The starting design is a 92-residue helical minibinder that sits against a bacterial nucleotidyltransferase family protein.

Target sequence: MVTIREIEEKIKKNLPAIKNQFKVIEMGIFGSVVRNEQTRKSDIDILVVLEDEHNDLFNFIRLKNYLEDLFHKKVDLVMKEGIKPRIKDKILKEVQYV

Starting binder sequence: MSEKEELEEIAKELKKALKEMPKQFRELLEKRFGGIFDIDKASDIYKAFKLSMRKAKKRVKKDPELYKILDEFDKEMSEILEEAVKEEEENQ

A model of the two together, with the target as the first chain:
């Protein structure tokens, strides 16, 4: 079972590469792992903001695949500007930025 | 994995998602564009796809091999999505 501490540590170790390679402006963790409610089947929920020029589906999938390899778990990658208004406050209230 | 190989795999994954399980392709676009476009409308799916292609092609325009992969994918996917837009317009 993956803990939020383990996820944060892996992200921080690789953060310069992540920002440079995928043009990430902002990255945070949310969802069950932040609430300590994760199971073995739980995806890791990651919130991101990408630079506008690299804000495309290919870079999004490339980043998702990179994170899945880094964590050895499925990642539910979410764009901050793409969060539906109905759930936005809930997600942003719990997100832990790295 | 090389950048070329990665791009080819992503293109295959997106094409497969659209053709075999349109819901999965729609979910990918929703996560990327859901606040900007109405991903339930074929016309907005087309717009989201073309925006992604434009940005991706701009990043690789100095690499003819990668550009060719994206250009071929763009053409193939555009044909599929343009048919869906036409069907949506006829059923309004």
């Amino acid at each position: 079972m993956v803990t939020i501490r383990e996820i944060e540590e892996k992200i921080k170790k690789n953060l310069p590469a992540i920002k440079n390679q995928f043009k990430v402006i902002e990255m945070g963790i949310f969802g069950s792992v932040v609430r300590n409610e994760q199971t073995r089947k739980s995806d890791i929920d990651i919130l991101v903001v990408l630079e506008d020029e690299h804000n495309d589906l290919f870079n999004f999938i490339r980043l998702k695949n990179y994170l899945e390899d880094l964590f050895h778990k499925k990642v539910d990658l979410v764009m901050k500007e793409g969060i539906k208004p109905r759930i936005k406050d809930k997600i942003l209230k719990e997100v832990q930025y790295v | 994995m090389s950048e070329k190989e990665e791009l080819e795999e992503i293109a295959k994954e997106l094409k497969k998602a659209l053709k075999e399980m349109p819901k999965q392709f729609r979910e990918l676009l929703e996560k990327r564009f859901g606040g900007i476009f109405d991903i339930d409308k074929a016309s907005d799916i087309y717009k989201a796809f073309k925006l992604s292609m434009r940005k991706a092609k701009k990043r690789v325009k100095k690499d003819p091999e990668l550009y060719k992969i994206l250009d071929e994918f763009d053409k193939e996917m555009s044909e599929i999505l343009e048919e869906a837009v036409k069907e949506e317009e006829e059923n309004q």

Nonpolar side chains from the binder's four helices gather around a target helix bearing L57, F58, F60 and I61. Around this patch, charged binder residues pair with the target's D52, E53, D56, R62, D76 and K84.

All structures, and all judgments of whether binding rises, falls or holds, are computed rather than measured. Each design makes substitutions in the parent sequence, the best binder so far, and replaces it only if predicted to be better.

## Design 1

Binder I10 rests on the target's F58, I61 and R62, while binder K31 touches target F60 and forms a salt bridge with D76. What is the expected affinity change for I10->M with K31->H?

A large decrease, with no reliable bound arrangement. Losing the salt bridge or disturbing the packing could be responsible, but neither substitution is tested alone.

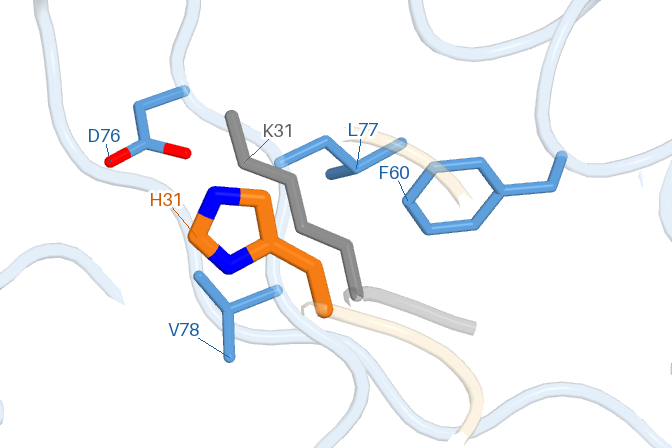
K31->H near target F60, D76, L77 and V78, with the old side chain gray, the new one orange and target residues blue. Here and below, any dashes link polar atoms that lie close in one sampled model; some don't hold up in repeat predictions, and the text doesn't count them.

## Design 2

Binder L29 lies against target L57. Does L29->M hurt or help predicted binding?

Neither. Methionine also reaches L57, suggesting that another nonpolar side chain of similar size can do this job.

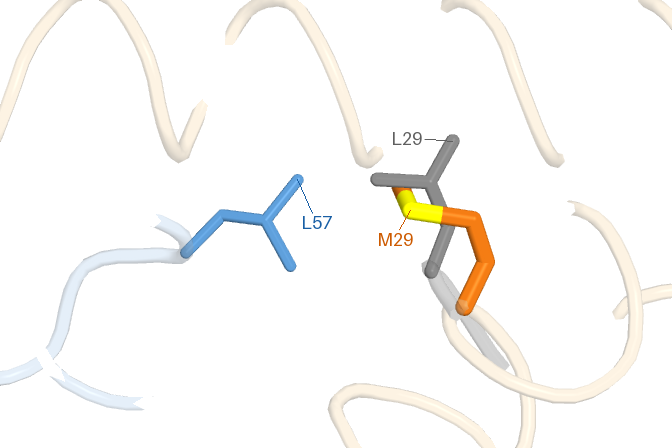
L29->M beside target L57.

## Design 3

Binder S52 hydrogen-bonds to the backbone of target L57. What does S52->T do to modelled binding?

It weakens it greatly, and the binder cannot be placed with confidence. Threonine keeps the hydroxyl but adds a methyl branch on the beta carbon, next to the backbone, which may crowd this close approach.

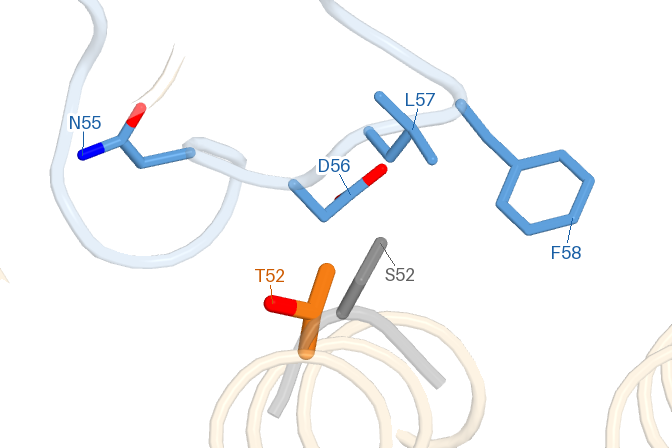
S52->T, laid onto the parent's pose, with target N55, D56, L57 and F58.

## Design 4

Binder L14 nestles against the target's L57, F58 and I61. Does L14->T reduce how well the binder holds on?

Yes, the predicted hold is much reduced, and no dependable pose emerges. Threonine is shorter and beta-branched, so it may both fill the space poorly and strain the first helix.

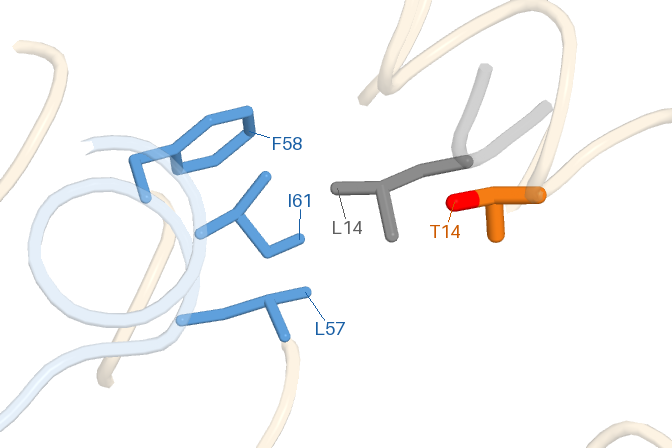
L14->T with target L57, F58 and I61.

## Design 5

Consider A17->L, at a first-helix position with no stable target contact. Does it raise, lower or preserve predicted binding?

It lowers it sharply, leaving the binder's placement uncertain. Target contacts do not explain this, though the larger side chain may disrupt the binder's own packing.

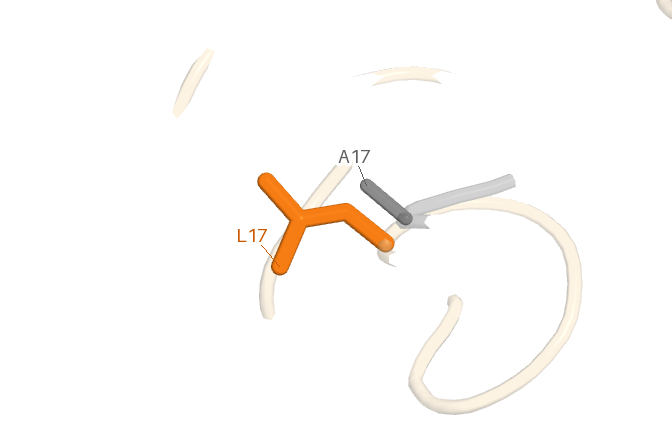
A17->L, with no target residue close enough to draw.

## Design 6

L14->I puts an isomer in place of the leucine touching target L57, F58 and I61. What is the expected outcome relative to the parent sequence?

Binding is likely much impaired, with no trustworthy pose. Isoleucine matches leucine in size and nonpolar character, so its beta-branched shape, shared with threonine, is the probable trouble.

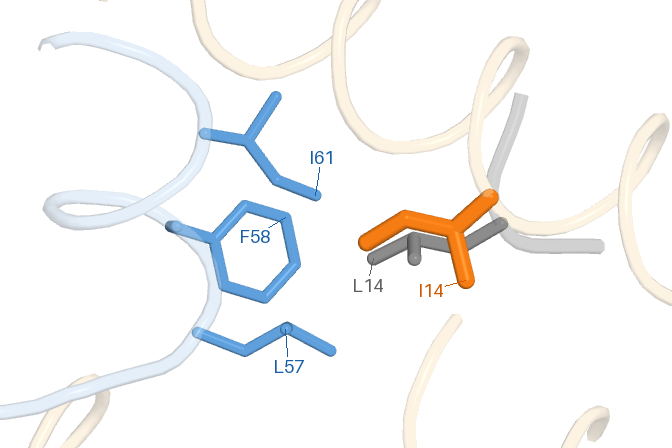
L14->I with target L57, F58 and I61.

## Design 7

Binder M21 lies in a loop and makes no lasting target contact. What affinity change is expected for M21->K?

An increase, and K21 joins the parent sequence. Lysine makes no lasting contact either. Elsewhere, binder K55 gains packing and a hydrogen bond with target N55, while binder L14 loses touch with target F58. Any benefit seems indirect, perhaps because lysine suits a loop open to water.

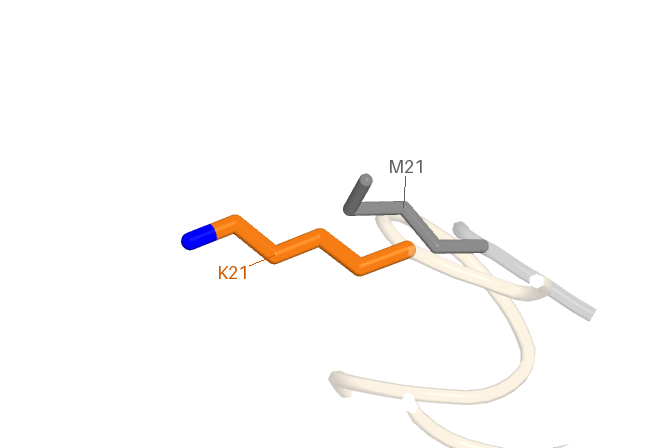
M21->K, with no target residue near enough to show.

## Design 8

Binder R32 now hydrogen-bonds to the backbone of target N55, touches N55 and M79, and pairs with E81. Does R32->I hurt or help?

It helps predicted binding and is carried forward. Isoleucine sits against the target's L57, F60 and M79. Binder K58 gains a salt bridge with target E53, while binder K55 leaves target D56. Filling this nonpolar patch apparently outweighs arginine's polar bonds.

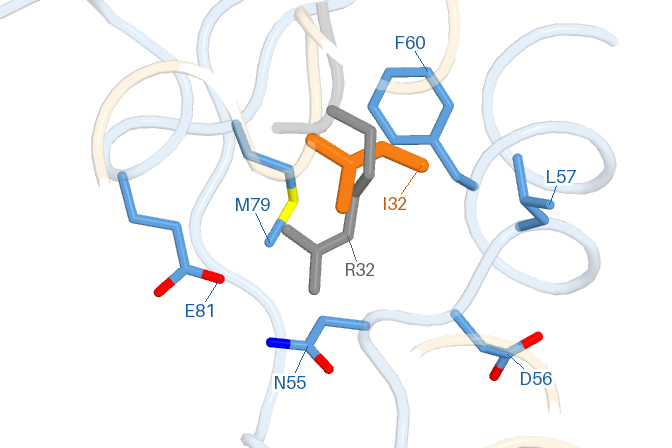
R32->I among target N55, D56, L57, F60, M79 and E81.

## Design 9

Binder E30 only grazes target G82 and K84, and binder F33 brushes target N55 and G82. What does E30->G with F33->Y do to binding?

It strengthens predicted binding, and both substitutions enter the parent sequence. G30 remains marginal, while Y33 hydrogen-bonds to the backbone of target N55. Some packing on target H54, N55 and I61 disappears elsewhere. The new bond is a plausible contributor, but its effect cannot be separated from the glycine's.

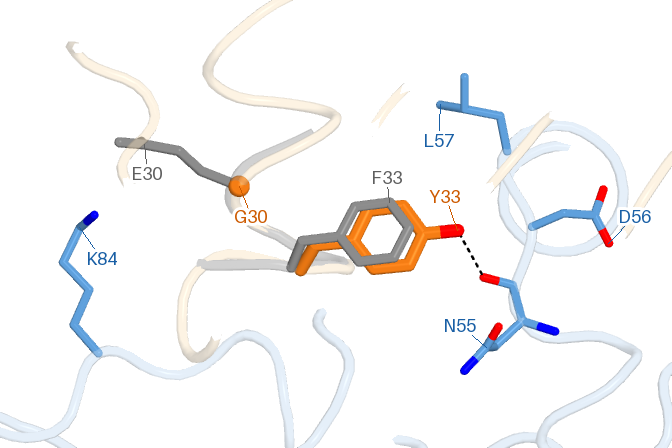
F33->Y and E30->G with target N55, D56, L57 and K84.

## Design 10

Consider G34->N, where the binder's glycine lightly touches target E81 and G82. Does it raise, lower or preserve binding?

It lowers predicted binding, although asparagine now rests on G82. A side chain here may hinder the second helix's close approach to that target loop.

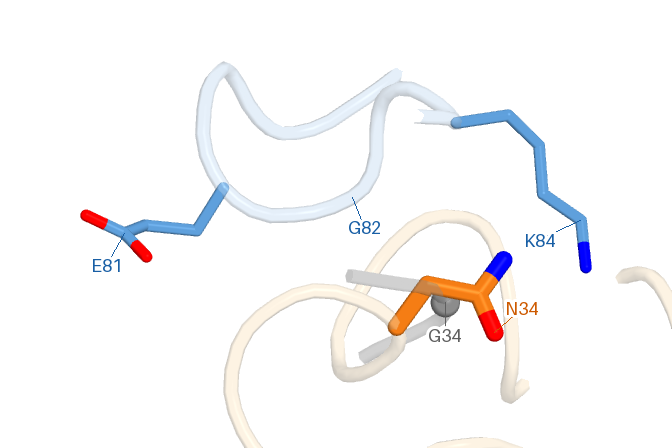
G34->N near target E81, G82 and K84.

## Design 11

Binder L14 now contacts target L57 and I61. How is L14->M expected to compare with the parent sequence?

Binding is likely comparable, so leucine stays. Methionine keeps both partners. Binder L28 gains target I61, while binder L29, F49 and S52 lose their packing on target L57. An unbranched chain may fit where beta-branched ones do not, although the parent has also changed since those designs.

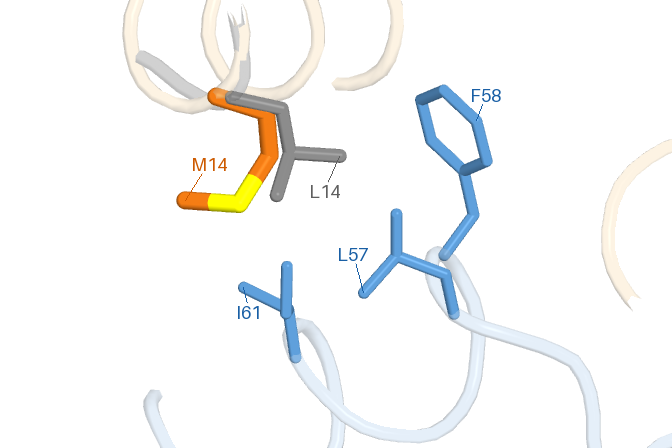
L14->M with target L57, F58 and I61.

## Design 12

Binder L29 still leans on target L57. What is the expected affinity change for L29->I?

None to speak of. Isoleucine keeps the contact, as methionine does, so this position seems tolerant of different nonpolar shapes.

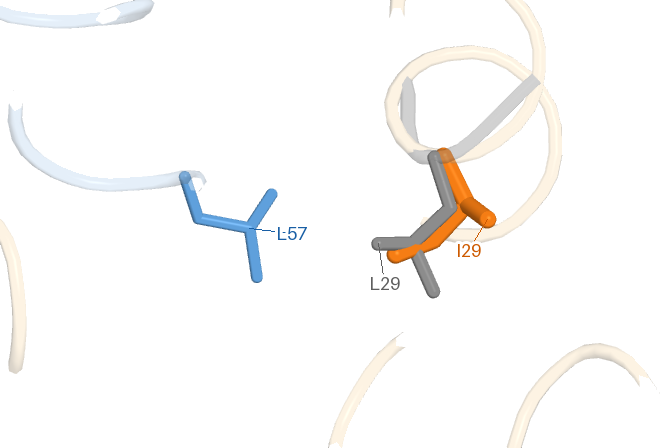
L29->I beside target L57.

## Design 13

Binder S52 touches target D56 and L57 and hydrogen-bonds to the L57 backbone, while binder A56 touches target D56. Does S52->D with A56->F hurt or help predicted binding?

Neither, and the parent sequence stands. Aspartate keeps serine's contacts but brings a like charge near target D56, and phenylalanine reaches both D56 and F58. Packing shifts elsewhere, and binder Y33 and G35 lose hydrogen bonds to the target backbone. Gains and losses may cancel.

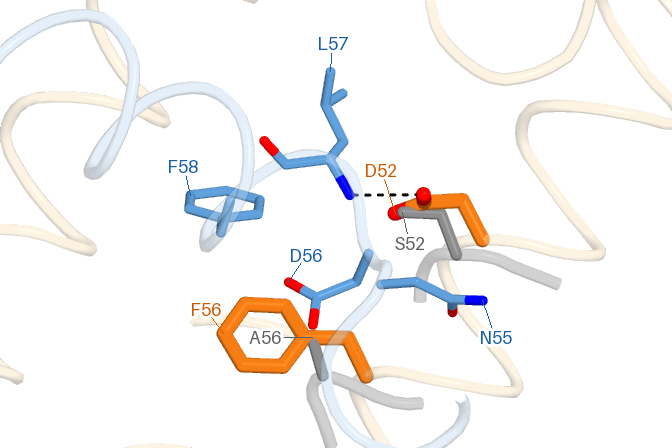
S52->D and A56->F with target N55, D56, L57 and F58.

## Design 14

Binder R59 forms a salt bridge with target D56. What does R59->L do to binding?

Nothing notable, as predicted binding holds steady. Leucine settles against target H54 instead, and binder S52 loses its packing on target D56. The salt bridge appears replaceable.

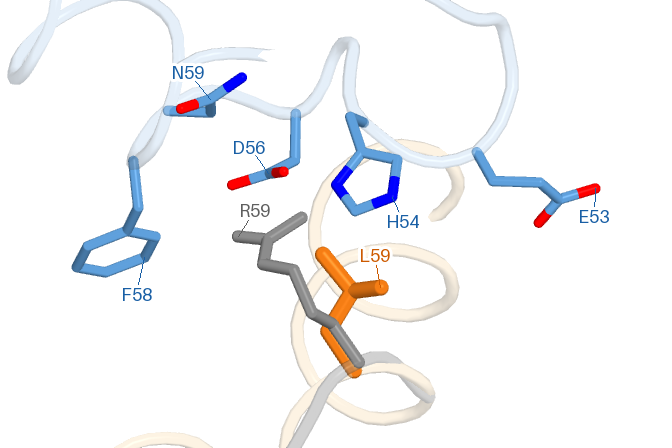
R59->L with target E53, H54, D56, F58 and N59.

## Design 15

Binder A56 touches target D56, and binder R59 pairs with that same aspartate. Does A56->K with R59->M loosen the binder's hold?

No, the modelled hold is about the same. Lysine lies along target D56 and F58, methionine meets target H54, and binder L28 gains target I61. The added packing may offset the lost salt bridge.

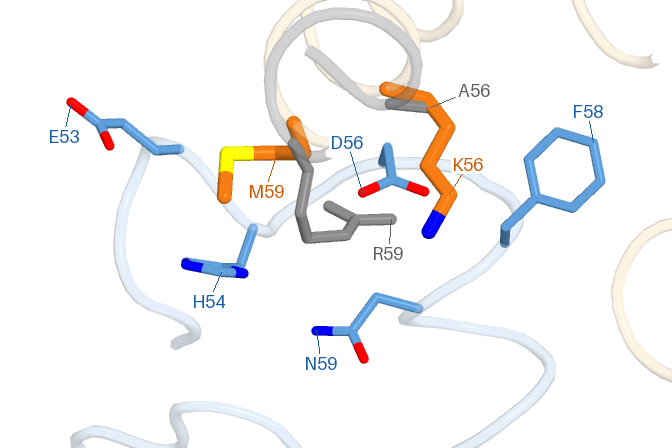
R59->M and A56->K with target E53, H54, D56, F58 and N59.

## Design 16

Consider E6->A, which replaces a glutamate that lies against target R62 and forms a salt bridge with it. Does it raise, lower or preserve predicted binding?

It preserves it, though alanine has no steady target contact. An ion pair at the rim may add little because water competes for both charges.

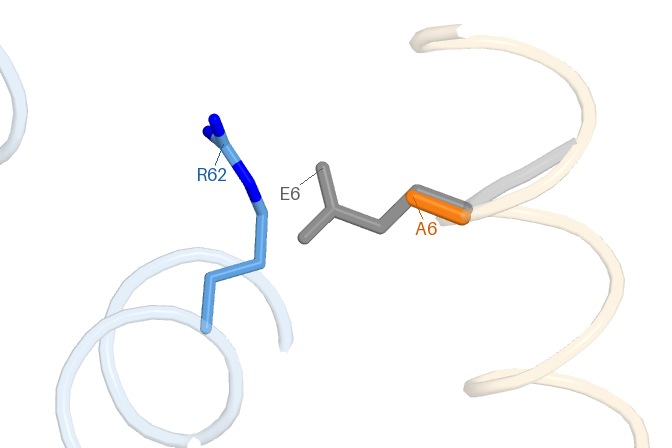
E6->A near target R62.

## Design 17

L14->K places a charged residue where leucine touches target L57 and I61. What outcome is expected relative to the parent sequence?

Binding is likely comparable. Lysine keeps only I61. Binder L28 gains target I61 and binder F73 gains target L57, while binder L29, F49 and S52 lose their packing on L57. Like methionine, lysine has a long unbranched chain that may stand in for leucine, or this parent may simply be more forgiving.

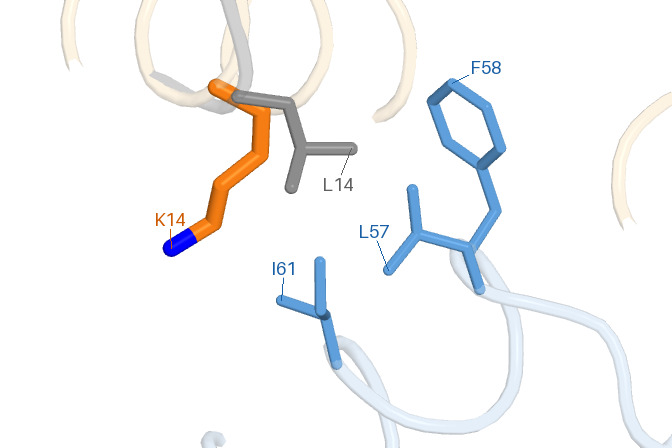
L14->K with target L57, F58 and I61.

## Design 18

Binder I36 only skims target E81. What is the expected affinity change for I36->V?

Essentially none. Valine skims E81 too, so the missing carbon probably contributes little.

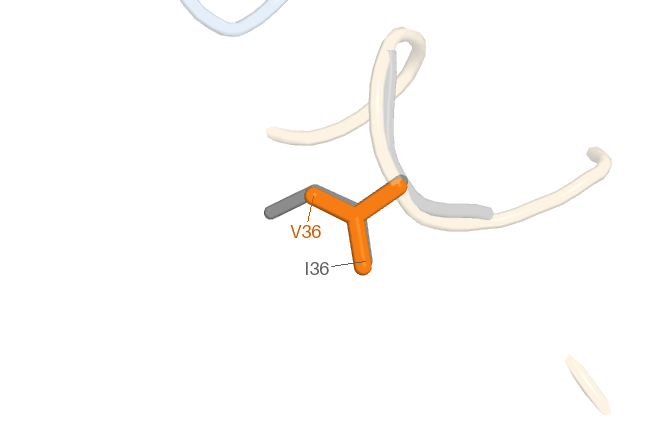
I36->V, with no target residue close enough to draw.

## What this target wants

The best binder is design 9, which carries M21->K, E30->G, R32->I and F33->Y and is predicted to bind far better than the start.

Final binder sequence: MSEKEELEEIAKELKKALKEKPKQFRELLGKIYGGIFDIDKASDIYKAFKLSMRKAKKRVKKDPELYKILDEFDKEMSEILEEAVKEEEENQ

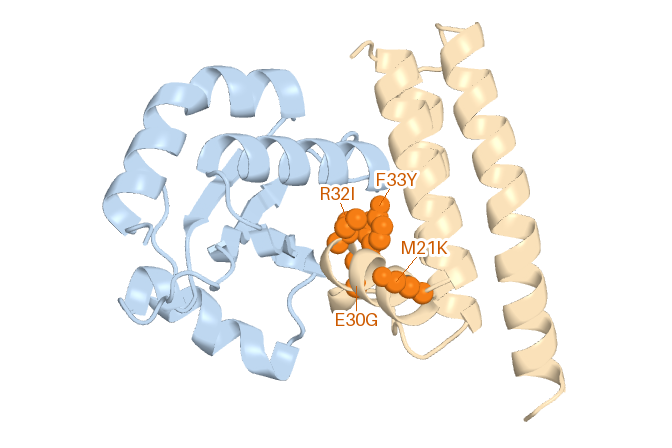
The final complex, with the target pale blue, the binder pale orange and side chains that differ from the start as orange spheres.

The predictions favor a nonpolar cradle for the target's L57, F58, F60 and I61. Binder L7, I10, A11, M53, L70 and F73 surround target F58, while binder L14, L28, L29, I32 and F49 cover target L57. The clearest lesson is at binder position 32, where isoleucine against target L57, F60 and M79 is preferred to arginine.

The favored design also grips the target's backbone, with hydrogen bonds from binder S52 to target L57, Y33 to N55, K55 to D52, K31 to M79 and G35 to E81. Binder K31 keeps its salt bridge to target D76, though its importance is not isolated. The salt bridges of binder E6 and R59 each appear dispensable, and position 29 accepts leucine, methionine or isoleucine. Away from the interface, lysine is favored over methionine at 21.

The predictions argue against beta-branched residues at binder positions 14 and 52, at least in the starting sequence, and against changing I10 and K31 together to methionine and histidine. They also favor keeping binder A17 and G34 small.